# Side-chain changes in a nanobody against tRNA (adenine22-N1)-methyltransferase

A helical lysine stands out in the modelled site on this target, the tRNA (adenine22-N1)-methyltransferase of Bacillota. The starting nanobody meets its positive charge with acidic side chains and lays an aromatic ring against it.

Target sequence: MIKLSNRLQALFEWCDGEVIADIGCDHGYISLKLAQEKGKKVYACDVAQGPLQRARTLFEKEEADICCLLMNGIVNLPDDVDQILIAGMGGQLMISILEDGKEKASHLQSMILSPHKDAPDLRKYLIDHHFRIVKERTIKEGNHFYPILYVMHGKQERSVLKDYYGYHMIEDEEYKQFVDHEYKKWKALELSVPASQFKEGEKRLKLLEQIRTKRSC

Starting nanobody: DVQLVESGGGLVQPGGSLRLSCAASGFTFGYAVMGWFRQAPGKEREFIGAIYWFDGEKWYAVSEKGRFTISRDNSKNTLYLQMNSLRPEDTAVYYCARIDVDDGLEATRYWGQGTLVTVSS

Co-folded model of the target and the binder:
Amino acid sequence: MIKLSNRLQALFEWCDGEVIADIGCDHGYISLKLAQEKGKKVYACDVAQGPLQRARTLFEKEEADICCLLMNGIVNLPDDVDQILIAGMGGQLMISILEDGKEKASHLQSMILSPHKDAPDLRKYLIDHHFRIVKERTIKEGNHFYPILYVMHGKQERSVLKDYYGYHMIEDEEYKQFVDHEYKKWKALELSVPASQFKEGEKRLKLLEQIRTKRSC
Amino acid sequence: DVQLVESGGGLVQPGGSLRLSCAASGFTFGYAVMGWFRQAPGKEREFIGAIYWFDGEKWYAVSEKGRFTISRDNSKNTLYLQMNSLRPEDTAVYYCARIDVDDGLEATRYWGQGTLVTVSS
């Protein structure tokens, strides 16, 4: 049996819908575990035939009844889906998927989103478009930190700090490591770049210091 | 102990290209920034660009954007500066630098000895 990575396991654990679409399913490992271990109805979706065929092969081997859909984004999402899972994509691509499939997104109960970049832009988009980030955590995998966002419809008070570094965070050791990593990254750049070219970094360091100071108190 | 050795400098005609290398040793890791600076005779040292060693993200001085490209080779612990469309004003000693930030948030800067680039007819 193929073991899920730390990040994939965390995504699997947060999936709680009745009918789940795994958008960009890759090899289909999360889809398989959702169907077999949680008894969920699952659509494994991808825009590319290769990943989808790998997922089909896995599902046939494991005798799992999971529907594979060749589709781009969520525009053609089946009407019975109440939760989507999107991981392994950048935040800008996720924004495009949600914007292009706005009608389908409006009917979802919830979404699990894990961007590998541009998370601040994704959070801003969600808040601006009548979504609420119910809970969030950070997972370290290799040299990267990945947010996982649990998202529902609703209103949420905007915060610049939280747009950059997360809403309703589970403040565990991995999140502490993420904050410290980000602080060191910007601090090192501060010493390399002329002050006139470091305005974004000054903003980031102030926000990160607020988080770090709160933990000290 | 961090050591930085620049190479690849020399004489080049205006409009030409040159690639500088900076070999790094004594390296320990995670949060290092490496960068290129230059100093023309009688002038202050000037920032060219930098790269995060951890993820490869780059920053360039606004005045040098488009002509110079920073890259790295992790397997050789080497930083590169590709310089194109060179002008006589680019004549300078070029320095590699590395900035480490430790767990106590203390920053230490290391400099190479420099390599001379002369752009002349």
């Amino acid at each position: 049996m193929i073991k899920l990575s730390n990040r994939l396991q965390a995504l699997f654990e947060w999936c709680d819908g009745e009918v789940i679409a795994d958008i960009g399913c890759d090899h289909g490992y999360i889809s398989l575990k959702l169907a077999q271990e949680k008894g969920k109805k699952v659509y494994a979706c991808d825009v590319a035939q290769g990943p989808l065929q790998r997922a089909r092969t896995l599902f046939e081997k494991e005798e799992a009844d999971i529907c594979c859909l060749l589709m781009n984004g969520i525009v053609n999402l089946p009407d019975d889906v109440d939760q989507i899972l999107i991981a392994g994509m950048g935040g800008q691509l996720m924004i495009s998927i949600l914007e292009d499939g706005k009608e389908k997104a409006s009917h979802l109960q919830s979404m699990i989103l894990s961007p590998h970049k541009d998370a601040p832009d994704l959070r801003k988009y969600l808040i601006d478009h009548h979504f609420r980030i119910v809970k969030e955590r950070t997972i370290k995998e290799g040299n990267h930190f990945y947010p996982i966002l649990y998202v529902m419809h609703g209103k949420q008070e905007r915060s610049v700090l939280k747009d950059y570094y997360g809403y309703h965070m589970i403040e565990d050791e991995e999140y502490k490591q993420f904050v410290d990593h980000e602080y060191k990254k910007w601090k090192a750049l501060e010493l390399s770049v002329p002050a006139s070219q470091f305005k974004e970094g000054e903003k980031r360091l102030k926000l990160l210091e607020q988080i770090r100071t709160k933990r000290s108190c | 102990d961090v050591q930085l050795v620049e190479s690849g400098g020399g004489l080049v005609q205006p409009g030409g290209s040159l690639r500088l290398s900076c070999a790094a040793s004594g390296f320990t890791f995670g949060y290092a920034v490496m960068g290129w600076f230059r100093q023309a005779p009688g002038k202050e040292r000037e920032f060219i660009g930098a790269i995060y060693w951890f993820d490869g993200e780059k920053w360039y001085a606004v005045s040098e954007k488009g002509r110079f490209t920073i890259s790295r080779d992790n397997s050789k612990n080497t930083l590169y500066l590709q310089m194109n469309s060179l002008r006589p004003e680019d004549t300078a000693v070029y320095y590699c630098a590395r900035i480490d930030v430790d767990d106590g948030l203390e920053a230490t800067r290391y400099w190479g000895q420099g390599t001379l680039v002369t752009v002349s007819s």

All structures and effects described here come from computational prediction, not from measurement.

The lysine is target K185, and the nanobody's second binding loop, CDR2, gathers around it. CDR3 lies along target Y183, K184, A188 and L191, while framework F47 covers target S192 to P194. Each candidate makes one change to the parent sequence, meaning the best nanobody so far.

## D to P at position 103

Predicted binding to the target is reduced after this change. D103 in CDR3 forms a salt bridge with target K184, whereas the proline candidate cannot be placed reliably. Proline removes the charge and restricts the backbone, and either effect could be responsible.

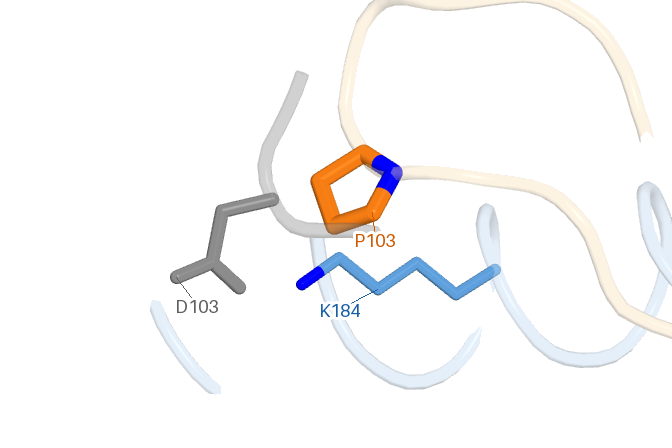
D to P at position 103 near target K184, overlaid on the parent pose, with the old side chain gray, the new one orange and target residues blue. Throughout, dashed lines are the polar contacts of just the one model drawn; the description keeps to bonds found in a majority of the models.

## Y to T at position 52

The modelled interface is plausibly less stable with threonine. Y52 in CDR2 hydrogen-bonds to the backbone of target K185 and rests against K185 and L189. The candidate has no dependable pose, perhaps because threonine is too short to cover that surface.

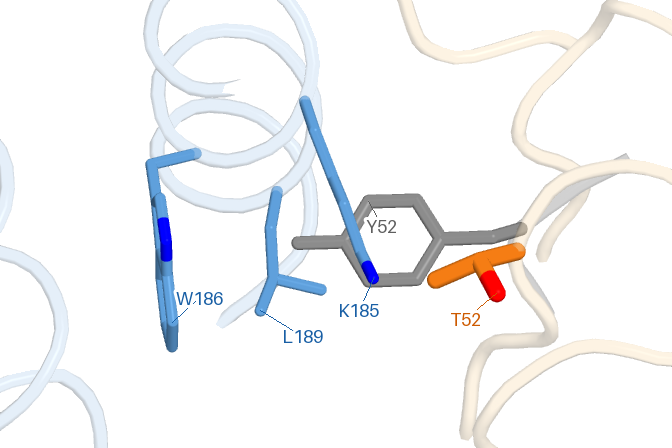
Y to T at position 52, overlaid on the parent pose, with target K185, W186 and L189.

## Y to R at position 52

The binder bearing arginine underperforms the parent sequence in the prediction. Tyrosine's contacts with target K185 and L189 again give way to an uncertain placement. Since both a short and a long replacement fare worse, the aromatic ring probably matters more than reach alone.

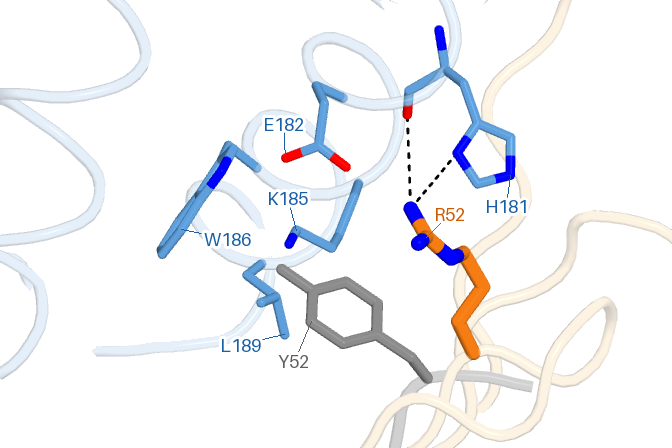
Y to R at position 52, with target H181, E182, K185, W186 and L189.

## V to Q at position 101

With glutamine in place, the binder is expected to bind worse. V101 in CDR3 sits against target A188, a small nonpolar patch. A longer, polar side chain may suit it poorly, although the candidate yields no reliable pose to confirm this.

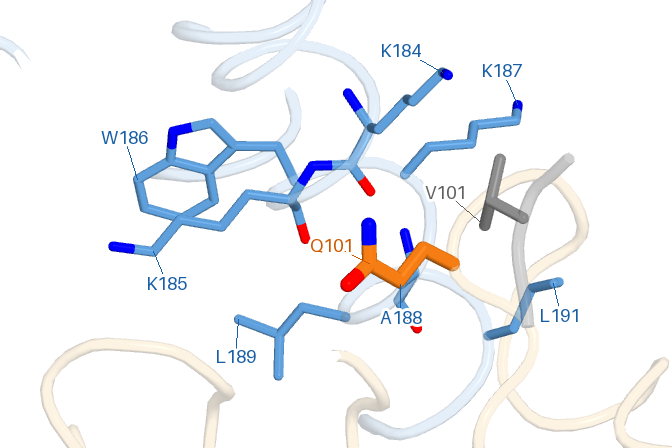
V to Q at position 101, overlaid on the parent pose, with target K184 through L189 and L191.

## R to L at position 109

Predicted binding improves greatly after this change. R109 in CDR3 hydrogen-bonds to the backbone of target L191, while the leucine has no consistent target contact in this model. Elsewhere, framework F37 gains contact with target S192. Removing a long, charged side chain may let the nanobody settle differently, but the contacts do not explain so large a gain. This candidate becomes the parent sequence.

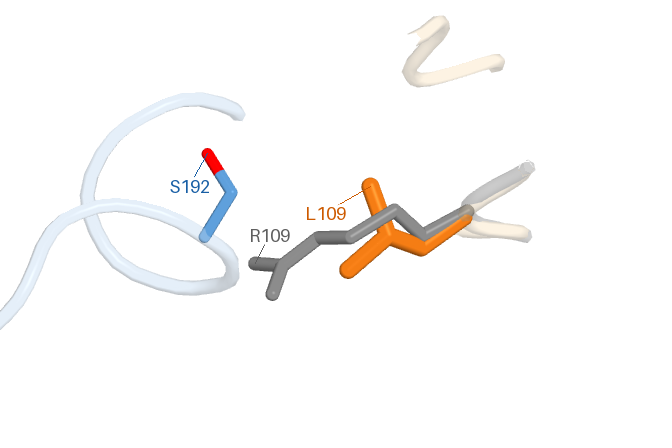
R to L at position 109 with target S192, the earlier binder overlaid on the new pose.

## D to W at position 55

The interface is predicted to be much less stable with tryptophan. In the current parent, D55 of CDR2 only grazes target N143 and H144, and the candidate has no well-defined placement. A bulky ring may be hard to accommodate even where the existing contact is light.

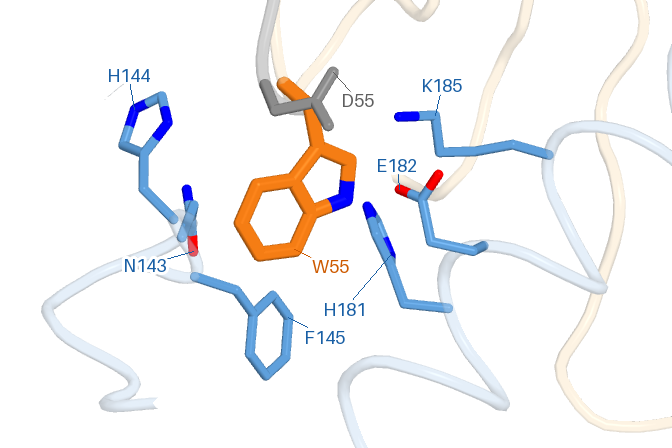
D to W at position 55, overlaid on the parent pose, with target residues including N143, H144 and K185.

## F to A at position 54

The alanine candidate ranks below the parent sequence in the prediction. F54 in CDR2 lies against target N143 and H181, whereas alanine just brushes target H144. Binder V101 gains contact with target K187, and binder L105 loses contact with target K184. The missing ring is the likely cost, since it spans a target loop and the helix.

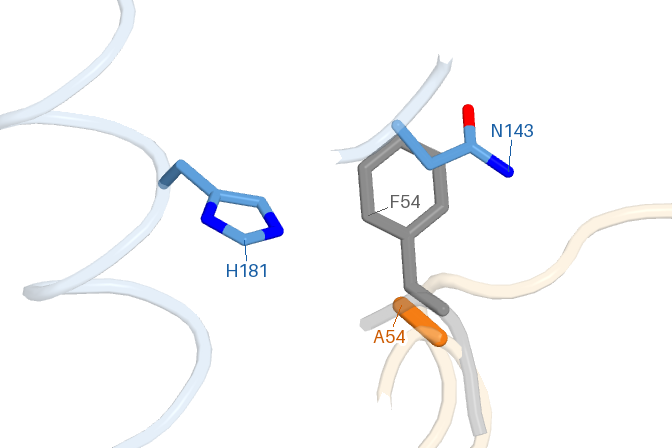
F to A at position 54, with target N143 and H181.

## F to Q at position 54

With glutamine here, the binder is expected to bind far worse. The contact with target H181 disappears, and only a faint touch on N143 remains. Binder D55 gains packing and a backbone hydrogen bond with target H144, while binder V101 loses target K184. A polar amide appears to be a poor substitute for the nonpolar ring.

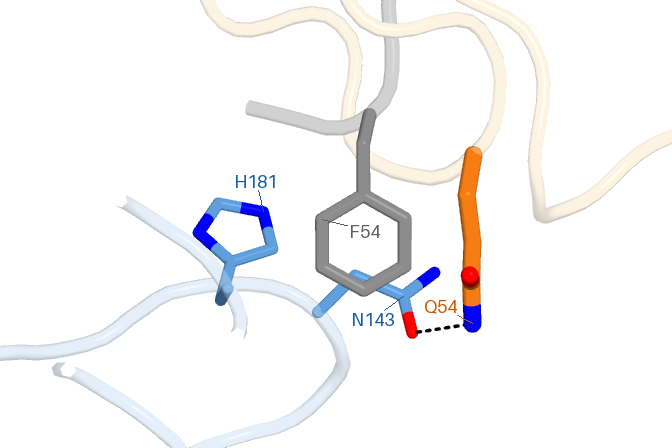
F to Q at position 54, with target N143 and H181.

## V to T at position 33

Computed binding improves after this CDR1 change. Valine rests on target A188, which the similarly sized but more polar threonine touches only lightly. New contacts appear elsewhere: binder F47 with target L189, binder Y52 with target K184, and binder W53 with target H181. Binder V101 loses target K184. The benefit may therefore come from better seating of the aromatic residues. T33 is carried forward.

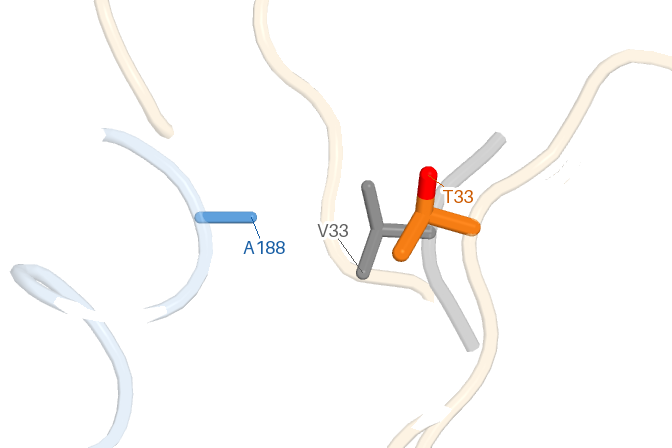
V to T at position 33 with target A188, the earlier binder overlaid on the new pose.

## W to E at position 59

The modelled interface is plausibly far less stable with glutamate. W59 in CDR2 leans on target K185 in the parent, and the candidate cannot be positioned with confidence. Although glutamate could in principle pair with lysine, this position seems to need a broad packing surface more than another negative charge.

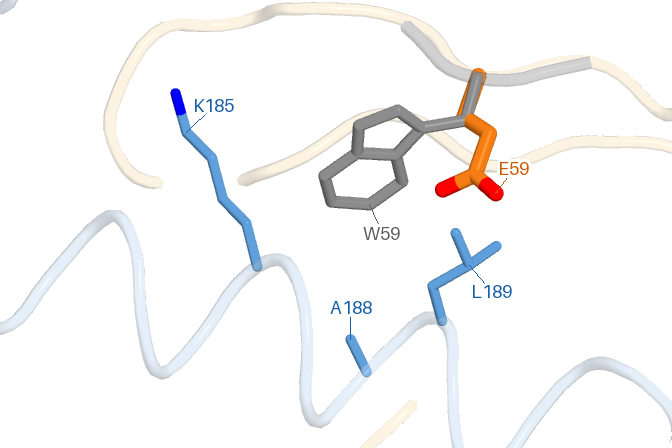
W to E at position 59, overlaid on the parent pose, with target K185, A188 and L189.

## D to N at position 55

The binder bearing asparagine is predicted to underperform the parent sequence. In this parent, D55 forms a salt bridge with target K185, whereas asparagine merely skims target N143 and H144. Binder Y52 also loses its packing against target H181 and K184. Because asparagine is close to aspartate in size, the result points to the charge.

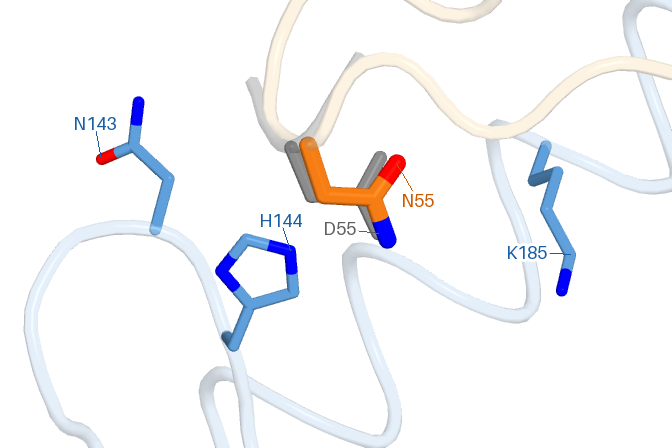
D to N at position 55, with target N143, H144 and K185.

## L to G at position 105

With glycine in place, the binder is expected to bind better. L105 in CDR3 packs against target Y183, while glycine makes only slight contact with Y183 and K187. In exchange, binder V101 regains target K184, and binder D103 adds a backbone hydrogen bond with target R212. Glycine may give the loop the room or flexibility to fit more closely. G105 joins the parent sequence.

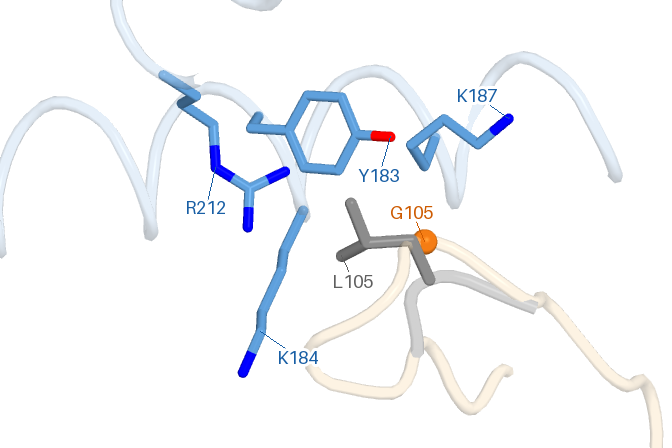
L to G at position 105, with target Y183, K184, K187 and R212.

## L to A at position 109

Predicted binding is about unchanged after this change. L109 now rests against target L191, which alanine hardly reaches. That packing seems to add little, suggesting that the earlier gain here owes more to removing arginine than to adding leucine. The parent keeps L109.

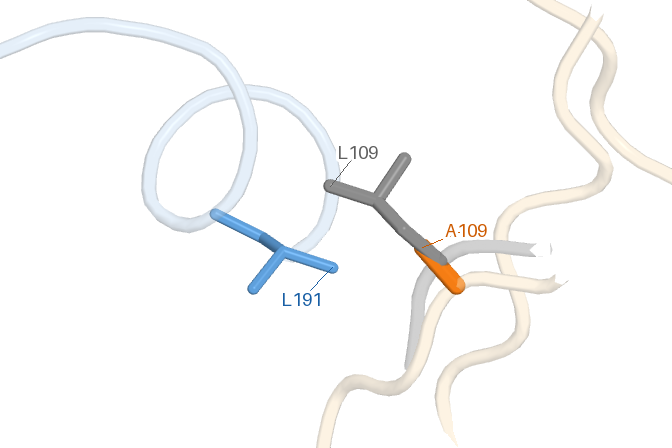
L to A at position 109, with target L191.

## G to A at position 105

The modelled interface is plausibly less stable with alanine. The new methyl group packs against target Y183, which glycine only grazes, so the contacts alone do not explain the decline. Leucine and alanine both reach Y183 and both trail glycine, which suggests that backbone freedom is worth more than this contact.

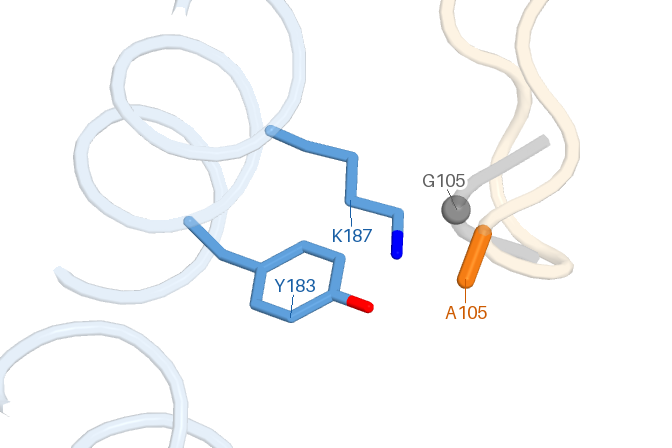
G to A at position 105, with target Y183 and K187.

## G to R at position 105

The arginine candidate falls far below the parent sequence in the prediction. It trades glycine's light contact with target Y183 and K187 for a marginal one with target L191. Binder D103 loses its hydrogen bond with target R212, and binder L109 loses its packing on target L191. A like-charge approach between binder E57 and target E182 also disappears, but any relief seems outweighed by the disturbance to CDR3.

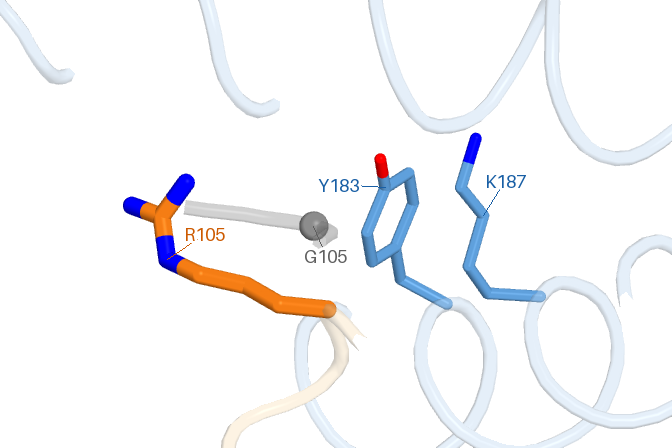
G to R at position 105, with target Y183 and K187.

## F to Y at position 54

With tyrosine in place, the binder is expected to bind far worse. Both rings pack against target N143, F145 and H181, and both residues make a backbone hydrogen bond with N143. Tyrosine adds a hydrogen bond to target K140, while binder L109 loses contact with target L191. These differences do not readily explain so large a drop. One possibility, consistent with the glutamine candidate, is that a polar group is costly here.

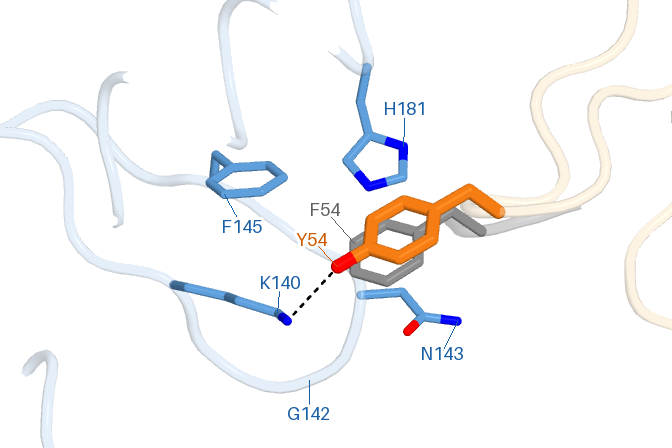
F to Y at position 54, with target K140, G142, N143, F145 and H181.

## The final design and what the predictions favor

The best design combines V to T at position 33, L to G at position 105 and R to L at position 109. It ranks far above the start, and its interface is predicted with confidence.

Final sequence: DVQLVESGGGLVQPGGSLRLSCAASGFTFGYATMGWFRQAPGKEREFIGAIYWFDGEKWYAVSEKGRFTISRDNSKNTLYLQMNSLRPEDTAVYYCARIDVDDGGEATLYWGQGTLVTVSS

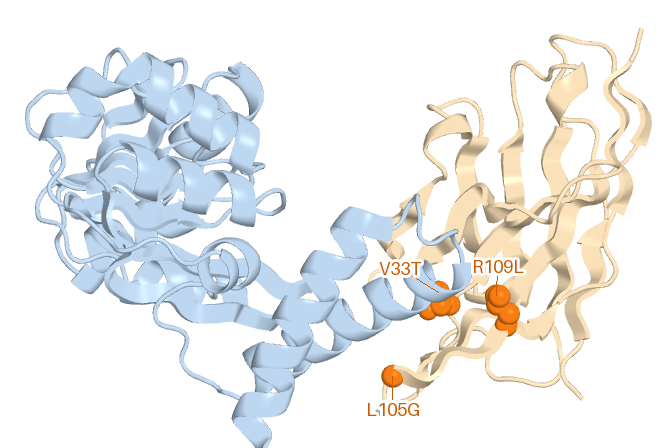
The final complex, with the target pale blue, the binder pale orange and side chains that differ from the start as orange spheres.

In CDR2, the predictions favor aromatic and acidic side chains around target H181 to K185. Binder Y52 and W59 lie against target K185, and binder D55 and E57 pair with its charge. Binder F54 spans target N143, F145 and H181, where a plain phenyl ring does best among the residues tried. Framework F37 and F47 cover the area around target S192, although neither is varied here.

In CDR3, the predictions favor a compact nonpolar V101 against target A188 and an acidic D103 facing target K184. Glycine is preferred at binder position 105, and either leucine or alanine serves at 109. In CDR1, threonine is preferred to valine at 33.

The predictions disfavor removing the binder's rings at 52, 54 or 59, adding polar groups at 54 or 101, and replacing the aspartates at 55 or 103. They also disfavor the side chains tried at 105 and arginine at 109. Each retained change lightens the residue's own target contact when introduced, while other residues gain contacts, so a change is best judged across the whole interface.